# Substitutions in an antibody Fv against Fannyhessea vaginae 8-oxo-dGTP diphosphatase

Target: MKTIHVAAAVIEHDEKVLAAKRLQPVEDHYWEFPGGKIEEGETPEAALRREIKEELDIELGSIWPLDCIEYDVDDIHIVLHAFGCHFPCGATITLVAHSEYTWLEYGDLLTLDWLVPDKQLATSVGLAWGELFYTSHGC

Starting Fv, with heavy (HC) and light (LC) chains each numbered sequentially: VH: QVQLVQSGAEVKKPGASVKVSCKAFGYDFIDYSIHWVRQAPGQGLEWVGWILPLSGFANYAQKFQGRVTMTRDTSISTAYMELSRLRSDDTAVYYCARLNSEKRAVDIWGQGTMVTVSS VL: DIQMTQSPSSVSASVGDRVTIACRASESISNRLNWYQQRPGKAPQLLIYAASKLASGVPSRFSGSGSGTDFTLTINSLQPEDFATYYCQQLDEGLLTFGGGTKLEIK

Computed backbone of the complex, before any changes:
């Protein structure tokens, strides 16, 4: 079974976390925490910064490991490396790979139609809500 | 009644390992993170690390990297902390602690487990 | 990393006194500061969270205040059972950081 490593960003801002809906065919209405595949020779942190810059046009602040979720899709084993991330002060999100985004409060975490691994991550985000926050509020 | 009940006191020699258990009662174990905090005799509180019981993912304080492993068994609502290559300065009371996400605070502490490392 | 500094390291007071304990963070932590009470030989217990909110069952003689970097815990009418060590604590990027503690001794 082939193993693919993916990095995902749990971006916190003002006690909310960012979720985004991919630009996909109309039948793909699922939400995710933004991120992407970790390429050969790339650290998970570097992959995350690259993907978030590509997808949202922002430079992440500090990054720290939050969770690791393993999930099988067909004959592929996926390892999702999730990171707590600081939303940079004064940043503006520009959607490149997504149709929309929203900022979720604690009580709203499980209200979206998440991709399967991202639903587990959303549950973990709720469990780790107290651990998630940054002292250096950007804005 | 919500509580965390820890395993009994341990006496170990330098170089050995210790595994402390922390069993949860009265709440859904996988709904809360578990932190481990230690206190050397007459000293303050020192954070060791934490685990997400749902996934089993753990984070450790830099001081303990490579010597500590945190695990859990969700079928018996129990968290574990194992500390290896023990030294005399690892002598401490070890607490497990439940963090409340909404309060962002530890709301339940285990009773503590004394680990004594001596020749 | 954020450092938490408590002062004083110990204080002696009489029953009925008003006691104030200070905690300073090396960086702004908004209101994300907790206080714990640890009686001799016991596990710590949550006293105050979010700088000023009393935990369940905590007597109203305890109060917390502050935001940013400077925080205080106040006991308005010290009782014999308040003989304990008090710790402030913050949580940042999954890291719990405790202050060094303040030991409250009854005269």

All structures and binding outcomes here are computed predictions, not measurements.

## Step 1

Does the variant with HC L54R and LC E93L bind less well than the starting design?

Prediction: Yes, less well. In CDR-H2, arginine touches target T123 and L127 just as leucine does. In CDR-L3, leucine stays against target W64 and reaches H86, but loses glutamate's hydrogen bond to S62. That loss may matter, though either substitution could be responsible.

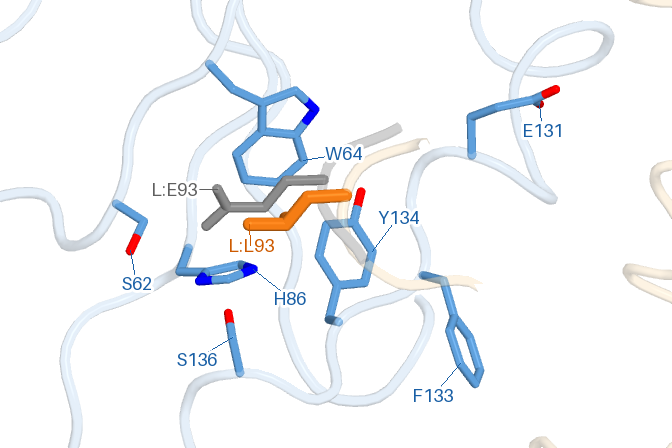
LC E93L near target S62, W64 and H86, with the old side chain gray, the new one orange and target residues blue. In every panel, a dashed line is a polar contact in that particular model; a bond that most other predictions lack is treated as absent in the text.

## Step 2

Should HC S101E with LC I29F be a priority to make?

Prediction: No, binding falls sharply. In CDR-H3, serine's hydrogen bond to the target L127 backbone gives way to bonds with the W129 and G130 backbone, but glutamate sits near target E131, where like charges probably repel. The CDR-L1 side chain also shifts from target T135 to S136.

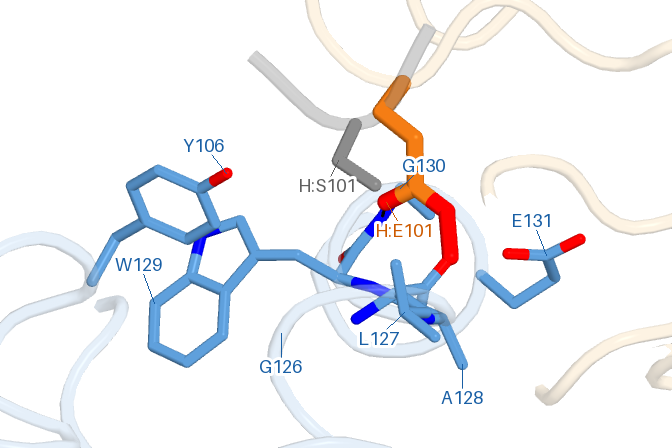
HC S101E beside target L127 through E131.

## Step 3

Is HC L54Y bad news for binding?

Prediction: No, binding rises, and this becomes the current lead. Tyrosine keeps leucine's contacts with target T123 and L127 and adds Q120 and S124, so the broader ring plausibly covers the helix better. Nearby, HC L52 moves from target D67 to S124.

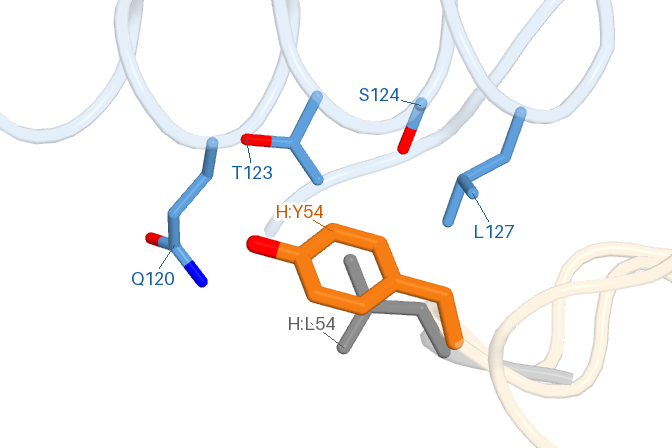
HC L54Y with target Q120, T123, S124 and L127.

## Step 4

Is HC D28T with HC S33F likely to gain or lose affinity?

Prediction: Likely to lose it. In CDR-H1, position 28 has no lasting target contact either way. Phenylalanine at 33 trades a hydrogen bond to target E131 for packing against A128 and E131, and HC W50 loses its contacts there. The ring may crowd a site that needs a polar partner.

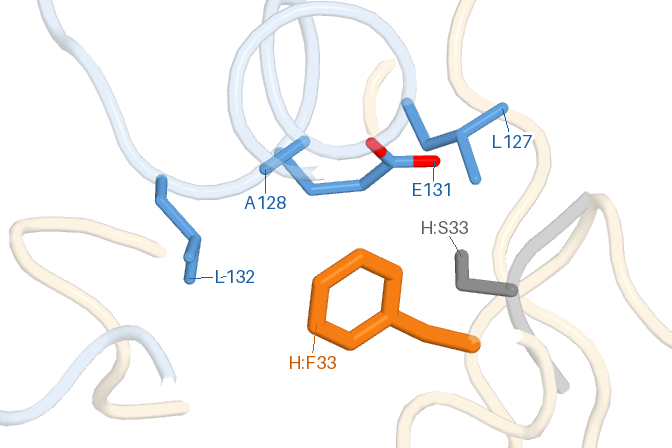
HC S33F with target A128 and E131.

## Step 5

How would binding shift with HC H35R and HC F57D?

Prediction: It would likely weaken greatly. In the current lead, HC H35 grazes target E131 and HC F57 lies along the P65–C68 strand. The variant cannot be placed reliably, so its contacts are unknown. Aspartate would remove the ring and might repel target D67.

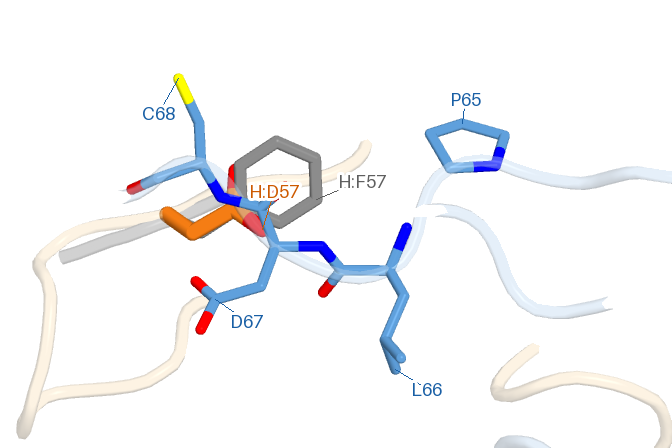
HC F57D, overlaid on the current lead's pose, near target P65 through C68.

## Step 6

Does HC F57V with LC G94F bind less well than the current lead?

Prediction: Yes, far less well, with no dependable binding arrangement. Valine may be too short to cover the target strand. LC G94 makes a backbone hydrogen bond to target E131, a close approach that a bulky ring could obstruct.

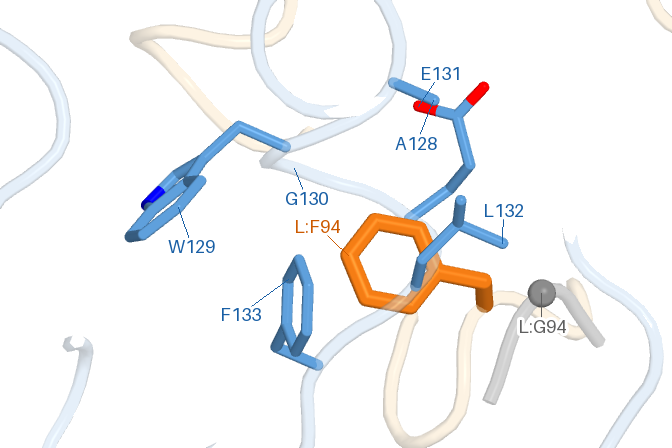
LC G94F, overlaid on the current lead's pose, near target A128 through F133.

## Step 7

Does HC F57L with LC E93N deserve priority?

Prediction: No, binding drops steeply. Leucine retains only L66 of the target strand, and HC S55 loses its hydrogen bond to target D67. Asparagine keeps target W64 and H86 but drops the S62 bond. Both reduced strand coverage and lost polar contacts could contribute.

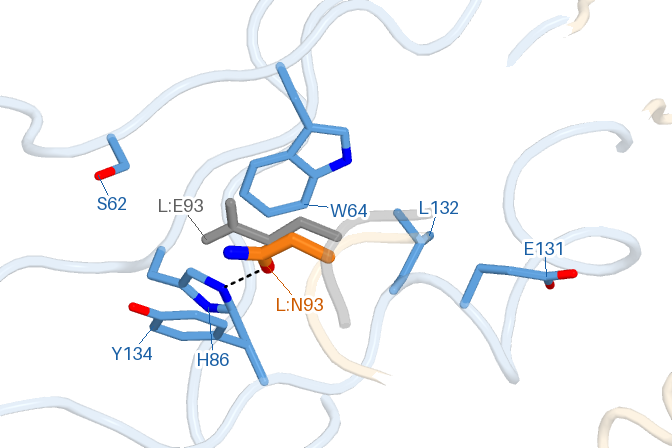
LC E93N with target S62, W64 and H86.

## Step 8

Are HC L52Y and HC L99I together bad news?

Prediction: Yes, binding suffers badly. Tyrosine leaves target S124 and only brushes D67 and A128. In CDR-H3, leucine rests against target G130 and E131, whereas isoleucine scarcely reaches E131. HC W50 and HC Y54 also lose contacts, suggesting that the new shapes disturb the surrounding fit.

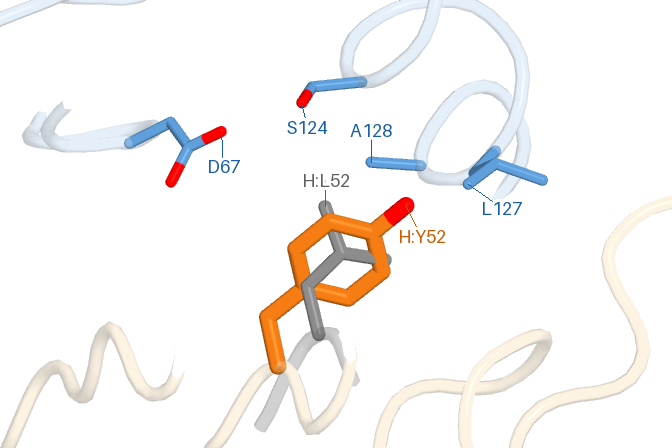
HC L52Y with target D67, S124 and A128.

## Step 9

Is affinity likely to rise or fall with HC L52N and LC S28R?

Prediction: Likely to rise, and both enter the current lead. Asparagine turns packing against target S124 into a hydrogen bond, a plausible match of amide to hydroxyl. It and HC P53 now touch target L127, which HC Y54 releases. In CDR-L1, arginine merely skims target T135 and S136, and a backbone bond to S136 disappears.

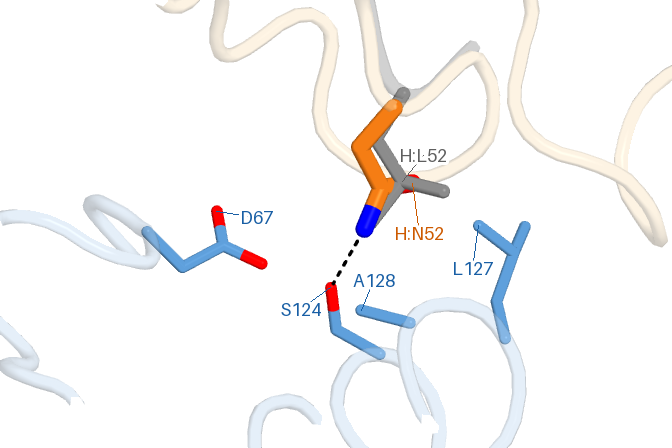
HC L52N with target S124 and L127.

## Step 10

How would binding respond to HC W50Y with LC E93L?

Prediction: It would probably weaken substantially. The smaller CDR-H2 ring keeps target E131 but loses A128. Leucine again gives up the target S62 hydrogen bond, and its new contacts with F133 and Y134 apparently do not offset the combined losses.

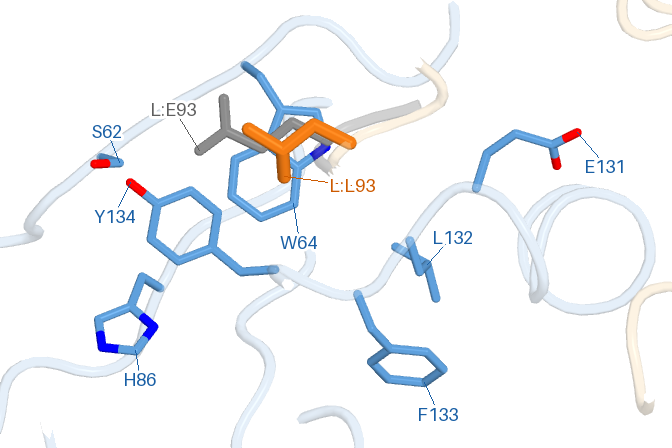
LC E93L with target S62, W64, F133 and Y134.

## Step 11

Does the LC D92L variant bind less well than the current lead?

Prediction: Yes, much less well. This CDR-L3 aspartate hydrogen-bonds to target H137 and the T135 backbone. Leucine's side chain cannot accept such bonds and finds no stable contact. Since it is the only substitution, the result points to an important polar anchor on this target loop.

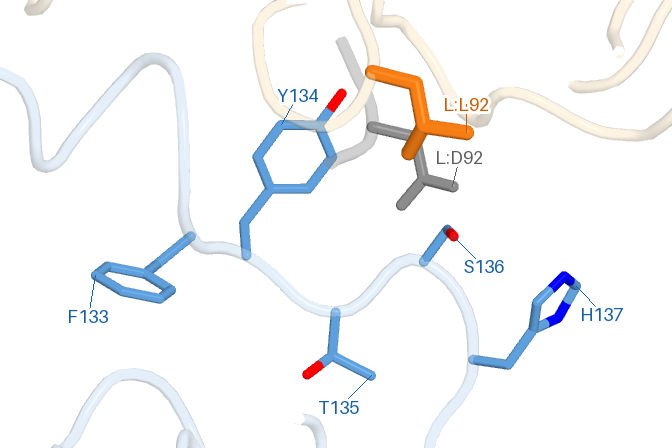
LC D92L beside target F133 through H137.

## Step 12

Should HC Y32L with HC N52D be prioritized?

Prediction: No, binding falls markedly, and the modelled complex is too uncertain to read. HC Y32 only grazes target L127 in the current lead, while HC N52 bonds to S124. Aspartate would replace a hydrogen-bond donor with negative charge near target D67, one possible cause.

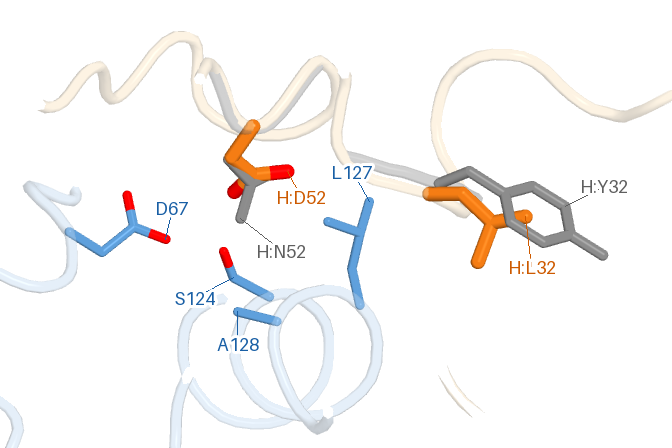
HC N52D and HC Y32L, overlaid on the current lead's pose, near target D67, S124 and L127.

## Step 13

Does reverting with LC R28S spell trouble for binding?

Prediction: No, it is about neutral, and the current lead keeps arginine. Either residue makes only glancing contact with target T135 and S136. This suggests that HC L52N supplies the gain in step 9.

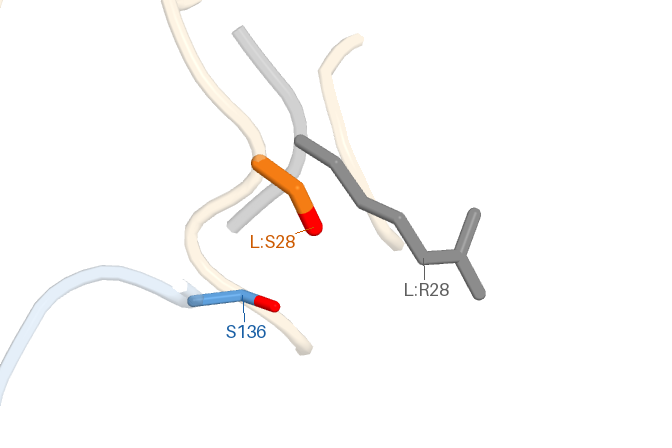
LC R28S near target S136.

## Step 14

Is HC Y54F likely to gain or lose affinity?

Prediction: Likely neither, and tyrosine stays. Both rings rest against target T123 and S124. The hydroxyl therefore seems dispensable, and the aromatic ring probably explains the advantage over leucine.

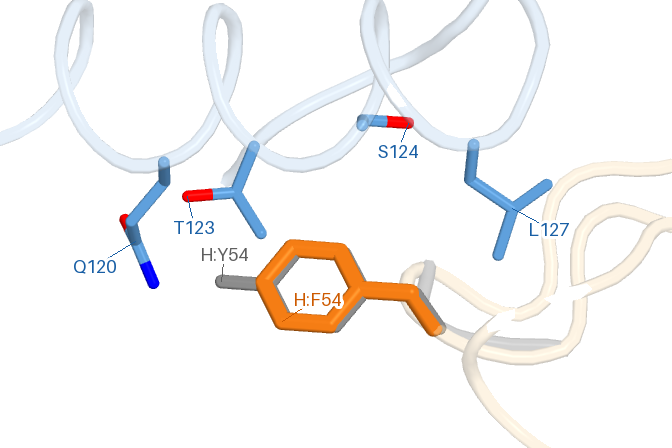
HC Y54F with target T123 and S124.

## Step 15

How would binding shift with HC R104W and LC L95R?

Prediction: It would probably strengthen, and both join the current lead. In CDR-H3, tryptophan gives up arginine's salt bridge to target E15 but extends packing from F133 to W129 and G130. A broad ring may suit this aromatic patch. Neither residue at LC 95 holds a target contact, though an indirect contribution cannot be excluded.

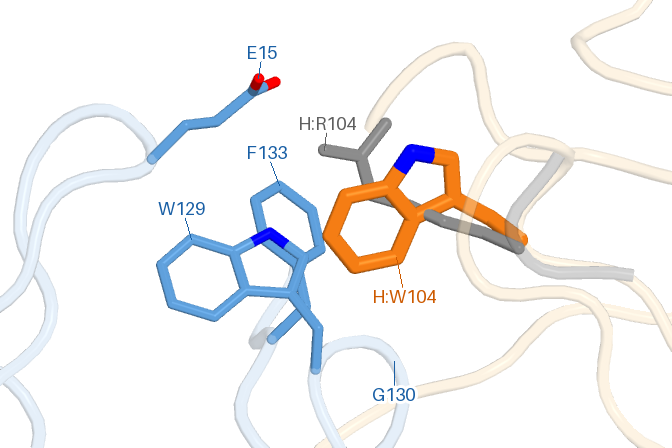
HC R104W with target E15, W129, G130 and F133.

## Step 16

Does HC L99N with LC E93Y bind less well than the current lead?

Prediction: Yes, far less well. Asparagine gains a hydrogen bond to target E131 but abandons G130. Tyrosine keeps target W64 and Y134 while swapping the S62 bond for one to H86. The new bonds appear not to make up for what is lost.

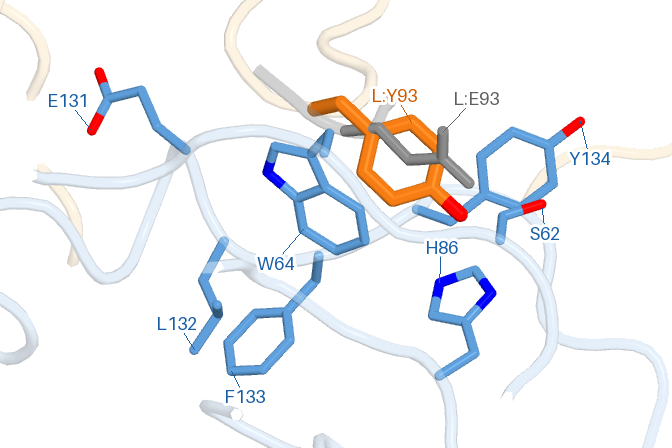
LC E93Y with target S62, W64, H86 and Y134.

## What this target wants

The best design comes from step 15 and is predicted to bind far better than the start, with a confidently modelled interface. It carries HC L52N, HC L54Y, HC R104W, LC S28R and LC L95R.

Final Fv: VH: QVQLVQSGAEVKKPGASVKVSCKAFGYDFIDYSIHWVRQAPGQGLEWVGWINPYSGFANYAQKFQGRVTMTRDTSISTAYMELSRLRSDDTAVYYCARLNSEKWAVDIWGQGTMVTVSS VL: DIQMTQSPSSVSASVGDRVTIACRASERISNRLNWYQQRPGKAPQLLIYAASKLASGVPSRFSGSGSGTDFTLTINSLQPEDFATYYCQQLDEGRLTFGGGTKLEIK

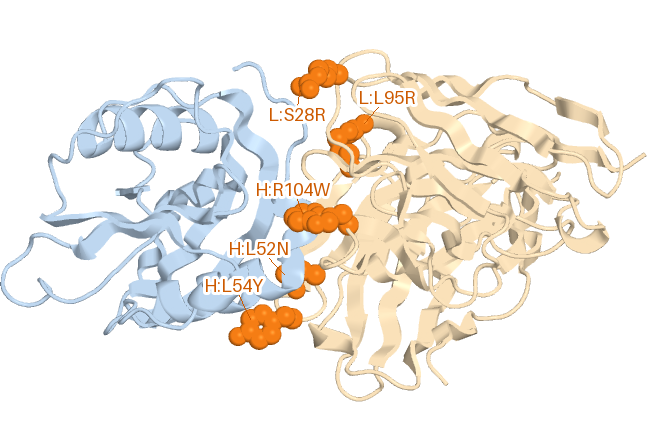
The final complex, with the target pale blue, the binder pale orange and side chains that differ from the start as orange spheres.

Along the target's helical surface, the predictions favor an aromatic ring at HC 54 and a neutral amide at HC 52 to bond with target S124. They also favor aspartate at LC 92, against target T135.

Evidence from paired substitutions is less certain. It supports tryptophan at HC 104 against target W129 and F133, phenylalanine at HC 57 along P65–C68, leucine at HC 99 on G130, and glutamate at LC 93 bonding to S62. Around target E131, it supports keeping polar HC S33 and HC H35, aromatic HC W50 and small LC G94.

The predictions argue against crowding target E131, adding negative charge near target E131 or D67, shrinking the HC 50 or HC 57 side chains, and replacing the CDR-L3 polar anchors with hydrophobic residues.